Engineer: The target is the lysozyme inhibitor LprI-like N-terminal domain-containing protein from Acetobacter, possibly just one domain of it.

Target sequence: MLSALAFLRATQAHAAATSCPGTNTIEMNQCEGDALAQDEATHQKYAKAALAFLQKQITDTKDDDTLKVLKESQKAFQHSETAWKAYRDAECRAVFTNWQQGTLRVMMQLGCERRQTRQRTYTIWQNWLTFQDSTPPVLPRPETGLPGDNTHNR

Starting binder: NSSDSKREKIEQMIENIMEMIEEIMEELEKAANGGGIPPSQVEFLIEILIALIEKLEQIIEELQ

A model of the two together, with the target as the first chain:
């Protein structure tokens, strides 16, 4: 135990801690659940921005063939949101059950939900809120919290 | 008395944190020995572990 703790303290100098320290799993689960709600609010913000941007393109388009494609894209995005949410919930439930009766199973499920929510927000940003030229994105690049993600440094 | 009660609460907090640290260390050792824990779960376990160590240090410092 002590030598493993000494090793992990040395690695702590190079890794980020979770934002949810606590003295028991109830406190940590509550904190992580609140953090998930924040990630879900950010996801909702980016999803709404994507829909609003598509709606603006629909409003600005006079060509009937282009309008049809834009409306199809809007419906496909909304469908992808529904499908993604179902996938996230099922996958993270599988993480929960894989931890069986362990005291960390709720934390691992919440961690899974947070990571997938941040990844989805980034995917929405990348696919719907950026441009191929120098036009600024509709919203800033979101933080994913993944290893090597430079946005958490800002 | 109140002094003993406060000390008992702090000792319980330390015990709880140590138990969680031990559980995480056991899972990380299984992963190091080929236990098949996905990398994203290993990374999250390490994040939890760091937070628990920091909390433990804070509590121990409060004992002076």

Analyst: The structures and binding effects here may be plausible, but all are computed, not measured.

Engineer: The first mutant puts aspartate in place of the binder's Glu22, a first-helix residue with no lasting target contact. What happens?

Analyst: It is predicted to be harmless, but no help. Asp22 keeps the charge and likewise finds no steady partner. Only gains are carried forward, so the starting design remains the running best.

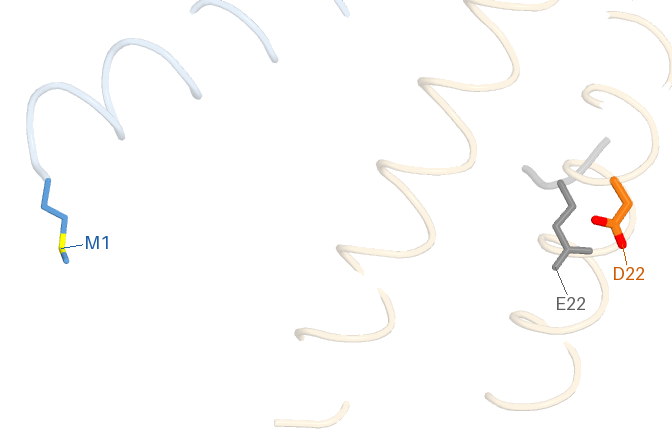
Aspartate (orange) in place of Glu22 (gray), with the target's Met1 (blue). Here and below, any dashes link polar atoms that lie close in one sampled model; some don't hold up in repeat predictions, and the text doesn't count them.

Engineer: What about tyrosine in place of Ser40, proline in place of Ile50 and alanine in place of Glu57, all in the second helix? Ser40 rests against the target's Arg115, while the others graze its Ala16 and Arg9, respectively.

Analyst: The predicted effect is negative, and the binder cannot be placed reliably. Proline disrupts helical hydrogen bonding and is the natural suspect, though its effect is not isolated.

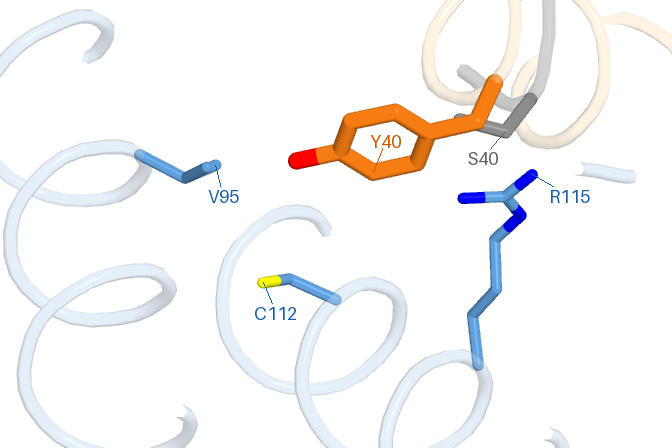
Tyrosine in place of Ser40, with the target's Val95, Cys112 and Arg115.

Engineer: The binder's Glu27, in the first helix, lies against the target's Trp99. How does alanine fare in its place?

Analyst: Predicted binding is essentially unchanged. Ala27 still meets Trp99, and the binder's Lys55 picks up the target's Gly22. The charge at position 27 seems dispensable.

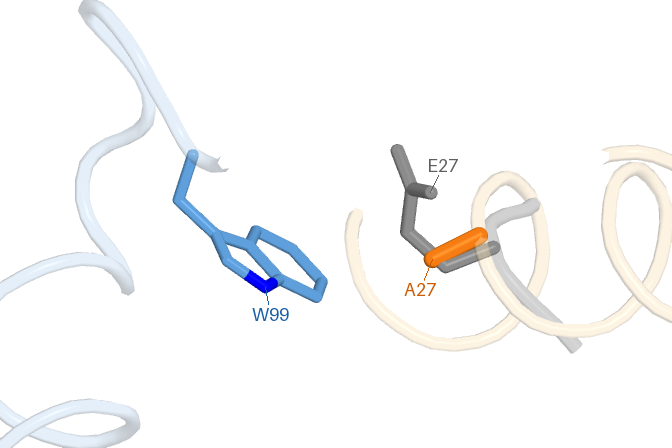
Alanine in place of Glu27, with the target's Trp99.

Engineer: And isoleucine in place of Gln41? That second-helix glutamine hydrogen-bonds to the target's Trp99 and touches its Met108.

Analyst: That is a predicted loss, with no dependable bound arrangement. Isoleucine's side chain cannot form the hydrogen bond, which may help position the helix.

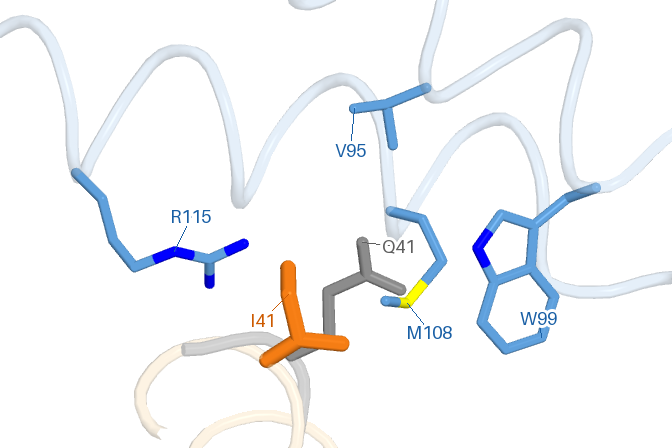
Isoleucine in place of Gln41, with the target's Val95, Trp99, Met108 and Arg115.

Engineer: One turn along, Phe44 contacts the target's Glu32, Met107, Met108 and Gly111. What does histidine do in its place?

Analyst: The predicted effect is neutral. His44 keeps Met108 and Gly111 and hydrogen-bonds to the backbone of Met107, while the binder's Met20 loses the target's Thr25. The new bond may offset reduced packing.

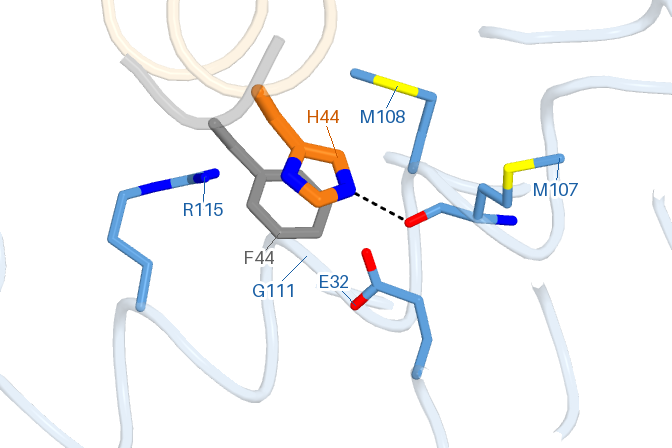
Histidine in place of Phe44, with the target's Glu32, Met107, Met108 and Gly111.

Engineer: What about alanine in place of Glu57 alone, where the glutamate only brushes the target's Arg9?

Analyst: It is predicted to be harmless. Ala57 has no steady contact, so that light touch apparently matters little here. This mutation alone probably does not explain the triple mutant's loss.

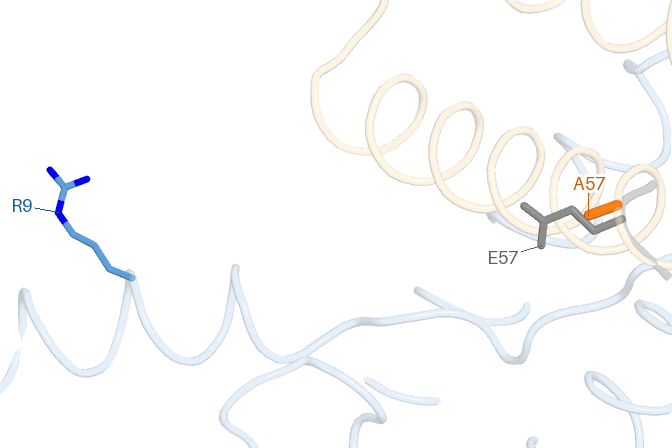
Alanine in place of Glu57, with the target's Arg9.

Engineer: And valine in place of Glu54, which leans on the target's Gln12 from the second helix?

Analyst: No real change is predicted. Valine also reaches Gln12, suggesting that this contact needs no charge.

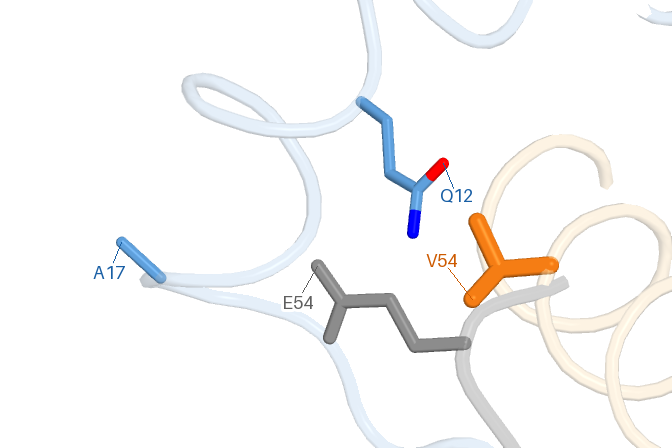
Valine in place of Glu54, with the target's Gln12 and Ala17.

Engineer: Its neighbor Lys55 touches the target's Thr23. What comes of leucine in place of Lys55?

Analyst: Neither a gain nor a loss is predicted. The mutant's placement is uncertain, however, so contacts cannot explain the result.

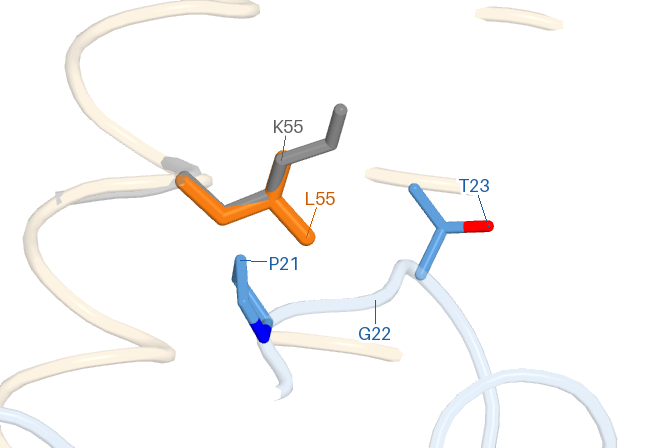
Leucine in place of Lys55, overlaid on the earlier design's pose, with the target's Pro21, Gly22 and Thr23.

Engineer: Back beside the target's Trp99, how about methionine in place of Glu27?

Analyst: Predicted binding stays about level. Met27 keeps the Trp99 contact. The binder's Glu23 gains packing against the target's Thr103, while the binder's Lys55 loses the target's Thr23. A longer hydrophobic side chain seems to offer no more than alanine.

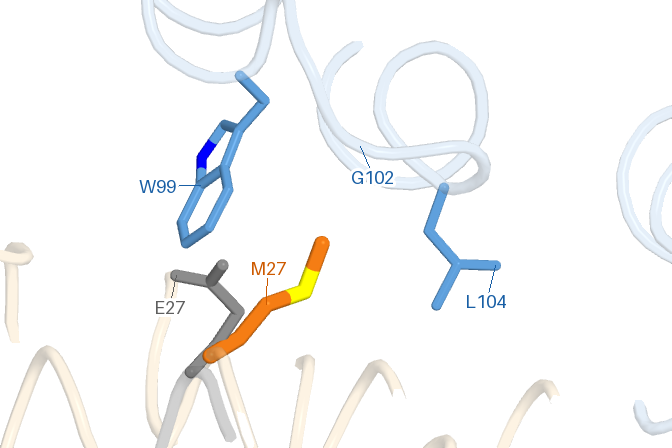
Methionine in place of Glu27, with the target's Trp99, Gly102 and Leu104.

Engineer: What about methionine in place of Ser40, which sits against the target's Arg115?

Analyst: The prediction is again neutral. Met40 still meets only Arg115. Elsewhere, the binder gains contacts with the target's Leu8, Ser19 and Gly22 and loses one with Thr25, apparently to little net effect.

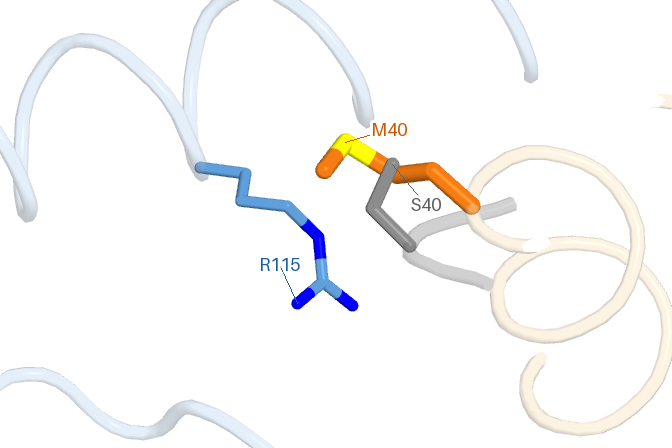
Methionine in place of Ser40, with the target's Arg115.

Engineer: In the second helix, Ala51 rests on Pro21 in a target loop. What happens with phenylalanine in place of Ala51?

Analyst: It is predicted to be harmful, and no trustworthy binding geometry emerges. The loop probably leaves too little room for the ring.

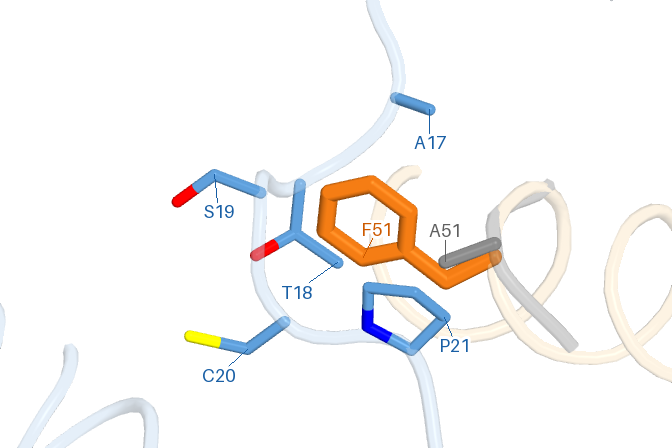
Phenylalanine in place of Ala51, overlaid on the earlier design's pose, with the target's Ala17 through Pro21.

Engineer: And leucine in place of Ile59, which skims the target's Thr23 from late in the second helix?

Analyst: The predicted effect is negligible. The bound arrangement is uncertain, so contacts offer no explanation. The starting design is still the running best.

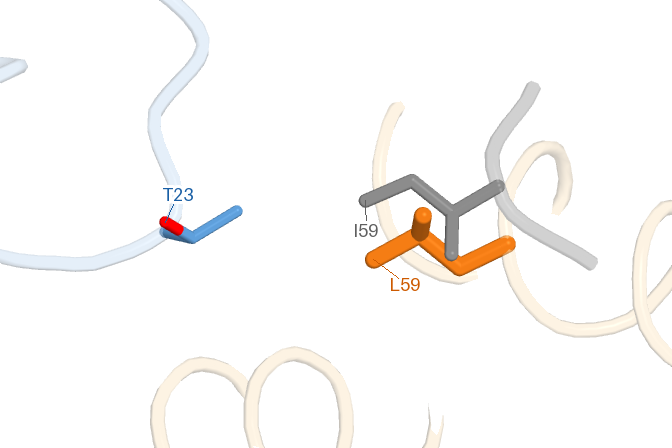
Leucine in place of Ile59, with the target's Thr23.

Engineer: What about glycine in place of Ala51, against the target's Pro21?

Analyst: That brings a predicted gain and becomes the running best. Gly51 lightly touches the target's Ala17, Thr18 and Pro21, while the binder's Phe44 and Lys55 lose the target's Glu32 and Thr23, respectively. Glycine usually costs helix stability, but removing the methyl group may let the loop settle closer, consistent with phenylalanine's loss.

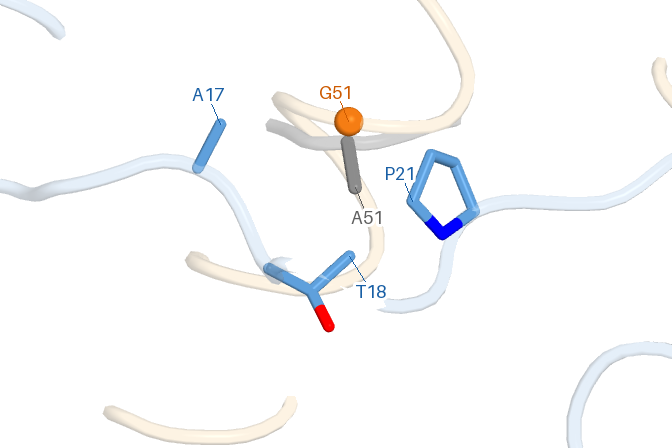
Glycine in place of Ala51, with the target's Ala17, Thr18 and Pro21.

Engineer: With Gly51 kept, the next mutant has glutamate in place of Ser5, isoleucine in place of Met25 and tyrosine in place of Ser40. In the first helix, Ser5 has no steady partner and Met25 touches the target's Ala4 and Leu8. Ser40 meets the target's Arg115. How does it compare?

Analyst: It is predicted to match the running best, so none is kept. Glu5 and Ile25 make no lasting contact, and Tyr40 meets only Arg115. Elsewhere, packing is gained at the target's Thr103 and Glu32 and lost at its Thr23 and Leu104. The mutations may each matter little, or may cancel.

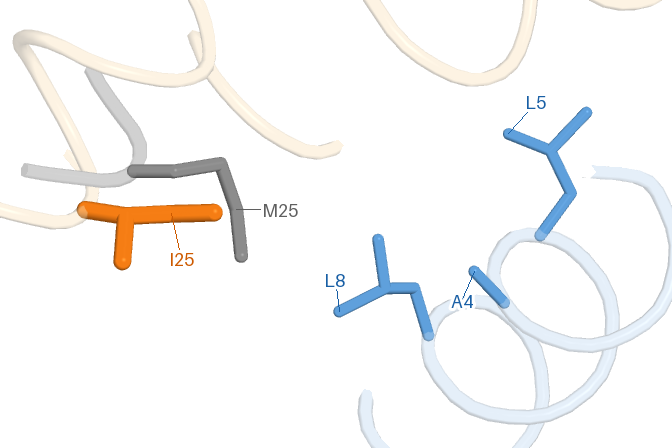
Isoleucine in place of Met25, with the target's Ala4, Leu5 and Leu8.

Engineer: And tryptophan in place of Ser40, at that same contact with the target's Arg115?

Analyst: The predicted effect is positive, and Trp40 joins Gly51 in the running best. It spreads across the target's Met108, Gly111, Cys112 and Arg115, although the binder's Glu23 loses a hydrogen bond to the target's Thr103 backbone and contact with its Leu104. The broad double ring probably covers helical surface that serine, methionine and tyrosine do not.

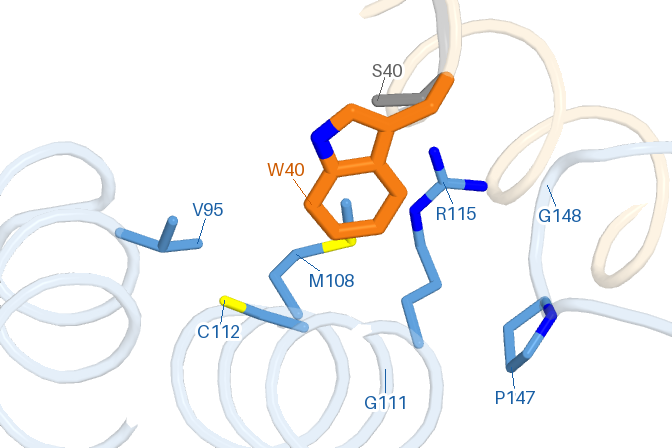
Tryptophan in place of Ser40, with the target's Met108, Gly111, Cys112 and Arg115.

Engineer: Next come aspartate in place of Glu27, glutamate in place of Ile46 and glutamate in place of Ile50. Glu27 contacts the target's Trp99. In the second helix, Ile46 grazes the target's Ala15, and Ile50 lies against its Gln12, Ala15 and Ala17. What is the result?

Analyst: Together they are predicted to be helpful, and all three enter the running best. Asp27 keeps Trp99, Glu46 brushes the target's Gln12, Ala15 and Thr151, and Glu50 touches its Ala17 and forms a salt bridge with its Arg9. The first helix also gains packing against the target's Met1, Leu8 and Thr103. The charge pairing is a plausible reason, but no mutation can be credited separately.

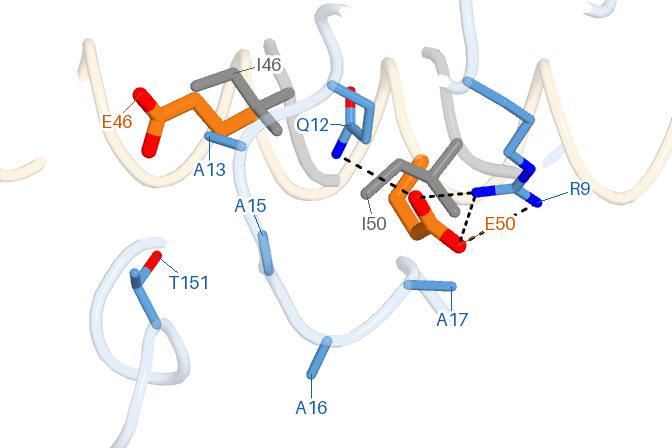
Glutamates in place of Ile50 and Ile46, with the target's Arg9, Gln12, Ala15, Ala17 and Thr151.

Engineer: What about threonine in place of Glu23, methionine in place of Glu50 and glycine in place of Ile53? Glu23 now hydrogen-bonds to the side chain and backbone of the target's Thr103, Glu50 holds that salt bridge, and Ile53 rests against the target's Arg9 and Gln12.

Analyst: The predicted loss is large, so the running best stands. The binder's Thr23 only grazes Thr103, Met50 meets the target's Gln12, Ala15 and Ala17 without the salt bridge, and Gly53 has no steady contact. Despite some new packing elsewhere, contacts with the target's Pro147 and Gly148 are lost too. Missing polar bonds and a more flexible helix could both contribute.

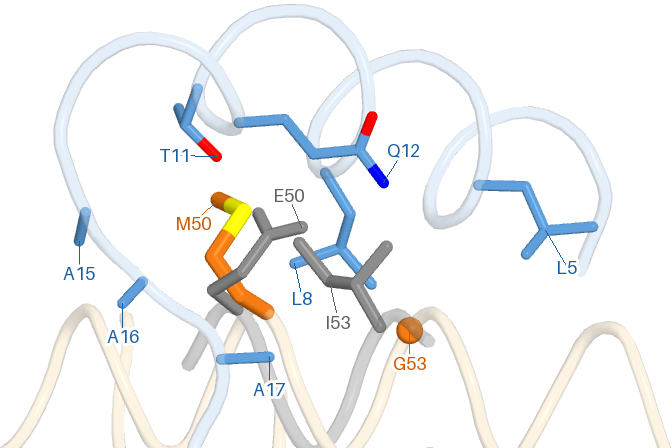
Methionine in place of Glu50 and glycine in place of Ile53, with the target's Leu8, Gln12, Ala15 and Ala17.

Engineer: And isoleucine in place of Met20, tyrosine in place of Trp40 and leucine in place of Lys55? From the first helix, Met20 contacts the target's Asn24 and Met28. Trp40 covers the target's Gly111, Cys112 and Arg115, and Lys55 skims its Pro21, Gly22 and Thr23.

Analyst: The predicted effect is strongly negative, with no reliable placement, and none is kept. Tyrosine may surrender tryptophan's coverage, and branched isoleucine may fit less well than flexible methionine. Leu55 is neutral in the starting design, but its share here cannot be separated.

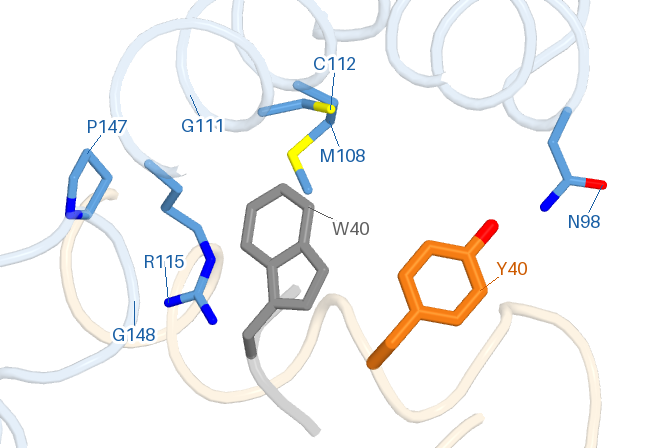
Tyrosine in place of Trp40, overlaid on the earlier design's pose, with the target's Met108, Gly111, Cys112 and Arg115.

Engineer: Which design is best overall?

Analyst: The one carrying Asp27, Trp40, Glu46, Glu50 and Gly51. Its predicted gain over the start is large, and its interface is modelled with confidence.

Final binder: NSSDSKREKIEQMIENIMEMIEEIMEDLEKAANGGGIPPWQVEFLEEILEGLIEKLEQIIEELQ

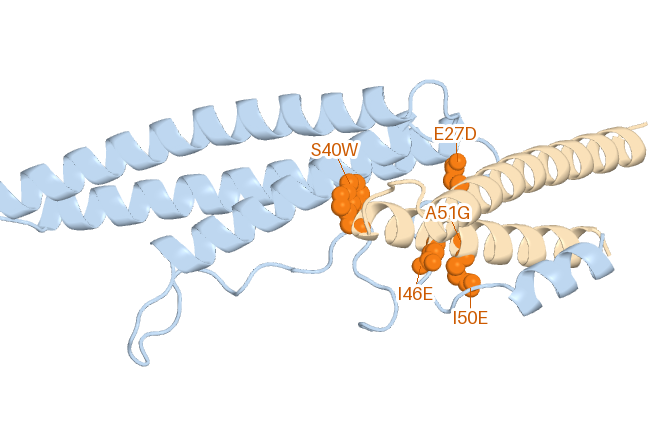
The final complex, with the target pale blue, the binder pale orange and side chains that differ from the start as orange spheres.

Engineer: So what does this target want from a binder?

Analyst: Along the binder's second helix, the predictions favor a broad aromatic ring at 40 against the target's Gly111, Cys112 and Arg115, and glutamine at 41 to hydrogen-bond with its Trp99. Phenylalanine or histidine suits position 44, by the target's Met107 and Met108, and glycine suits 51, by its Pro21 loop. Glutamate at 50, paired with the target's Arg9, and hydrophobic Ile53 are supported only by combined mutations.

The same caution applies in the first helix to Met20, against the target's Met28, and Glu23, bonded to its Thr103. In the final model, the binder's Glu47 also hydrogen-bonds to the target's Gly148 through Asn150, and the binder's Glu57 pairs with Arg9, though no mutant tests those bonds. Position 27 tolerates varied side chains.

The predictions argue against bulk at 51, giving up the hydrogen bond at 41 and, less certainly, shrinking Trp40 or putting proline at 50 or glycine at 53.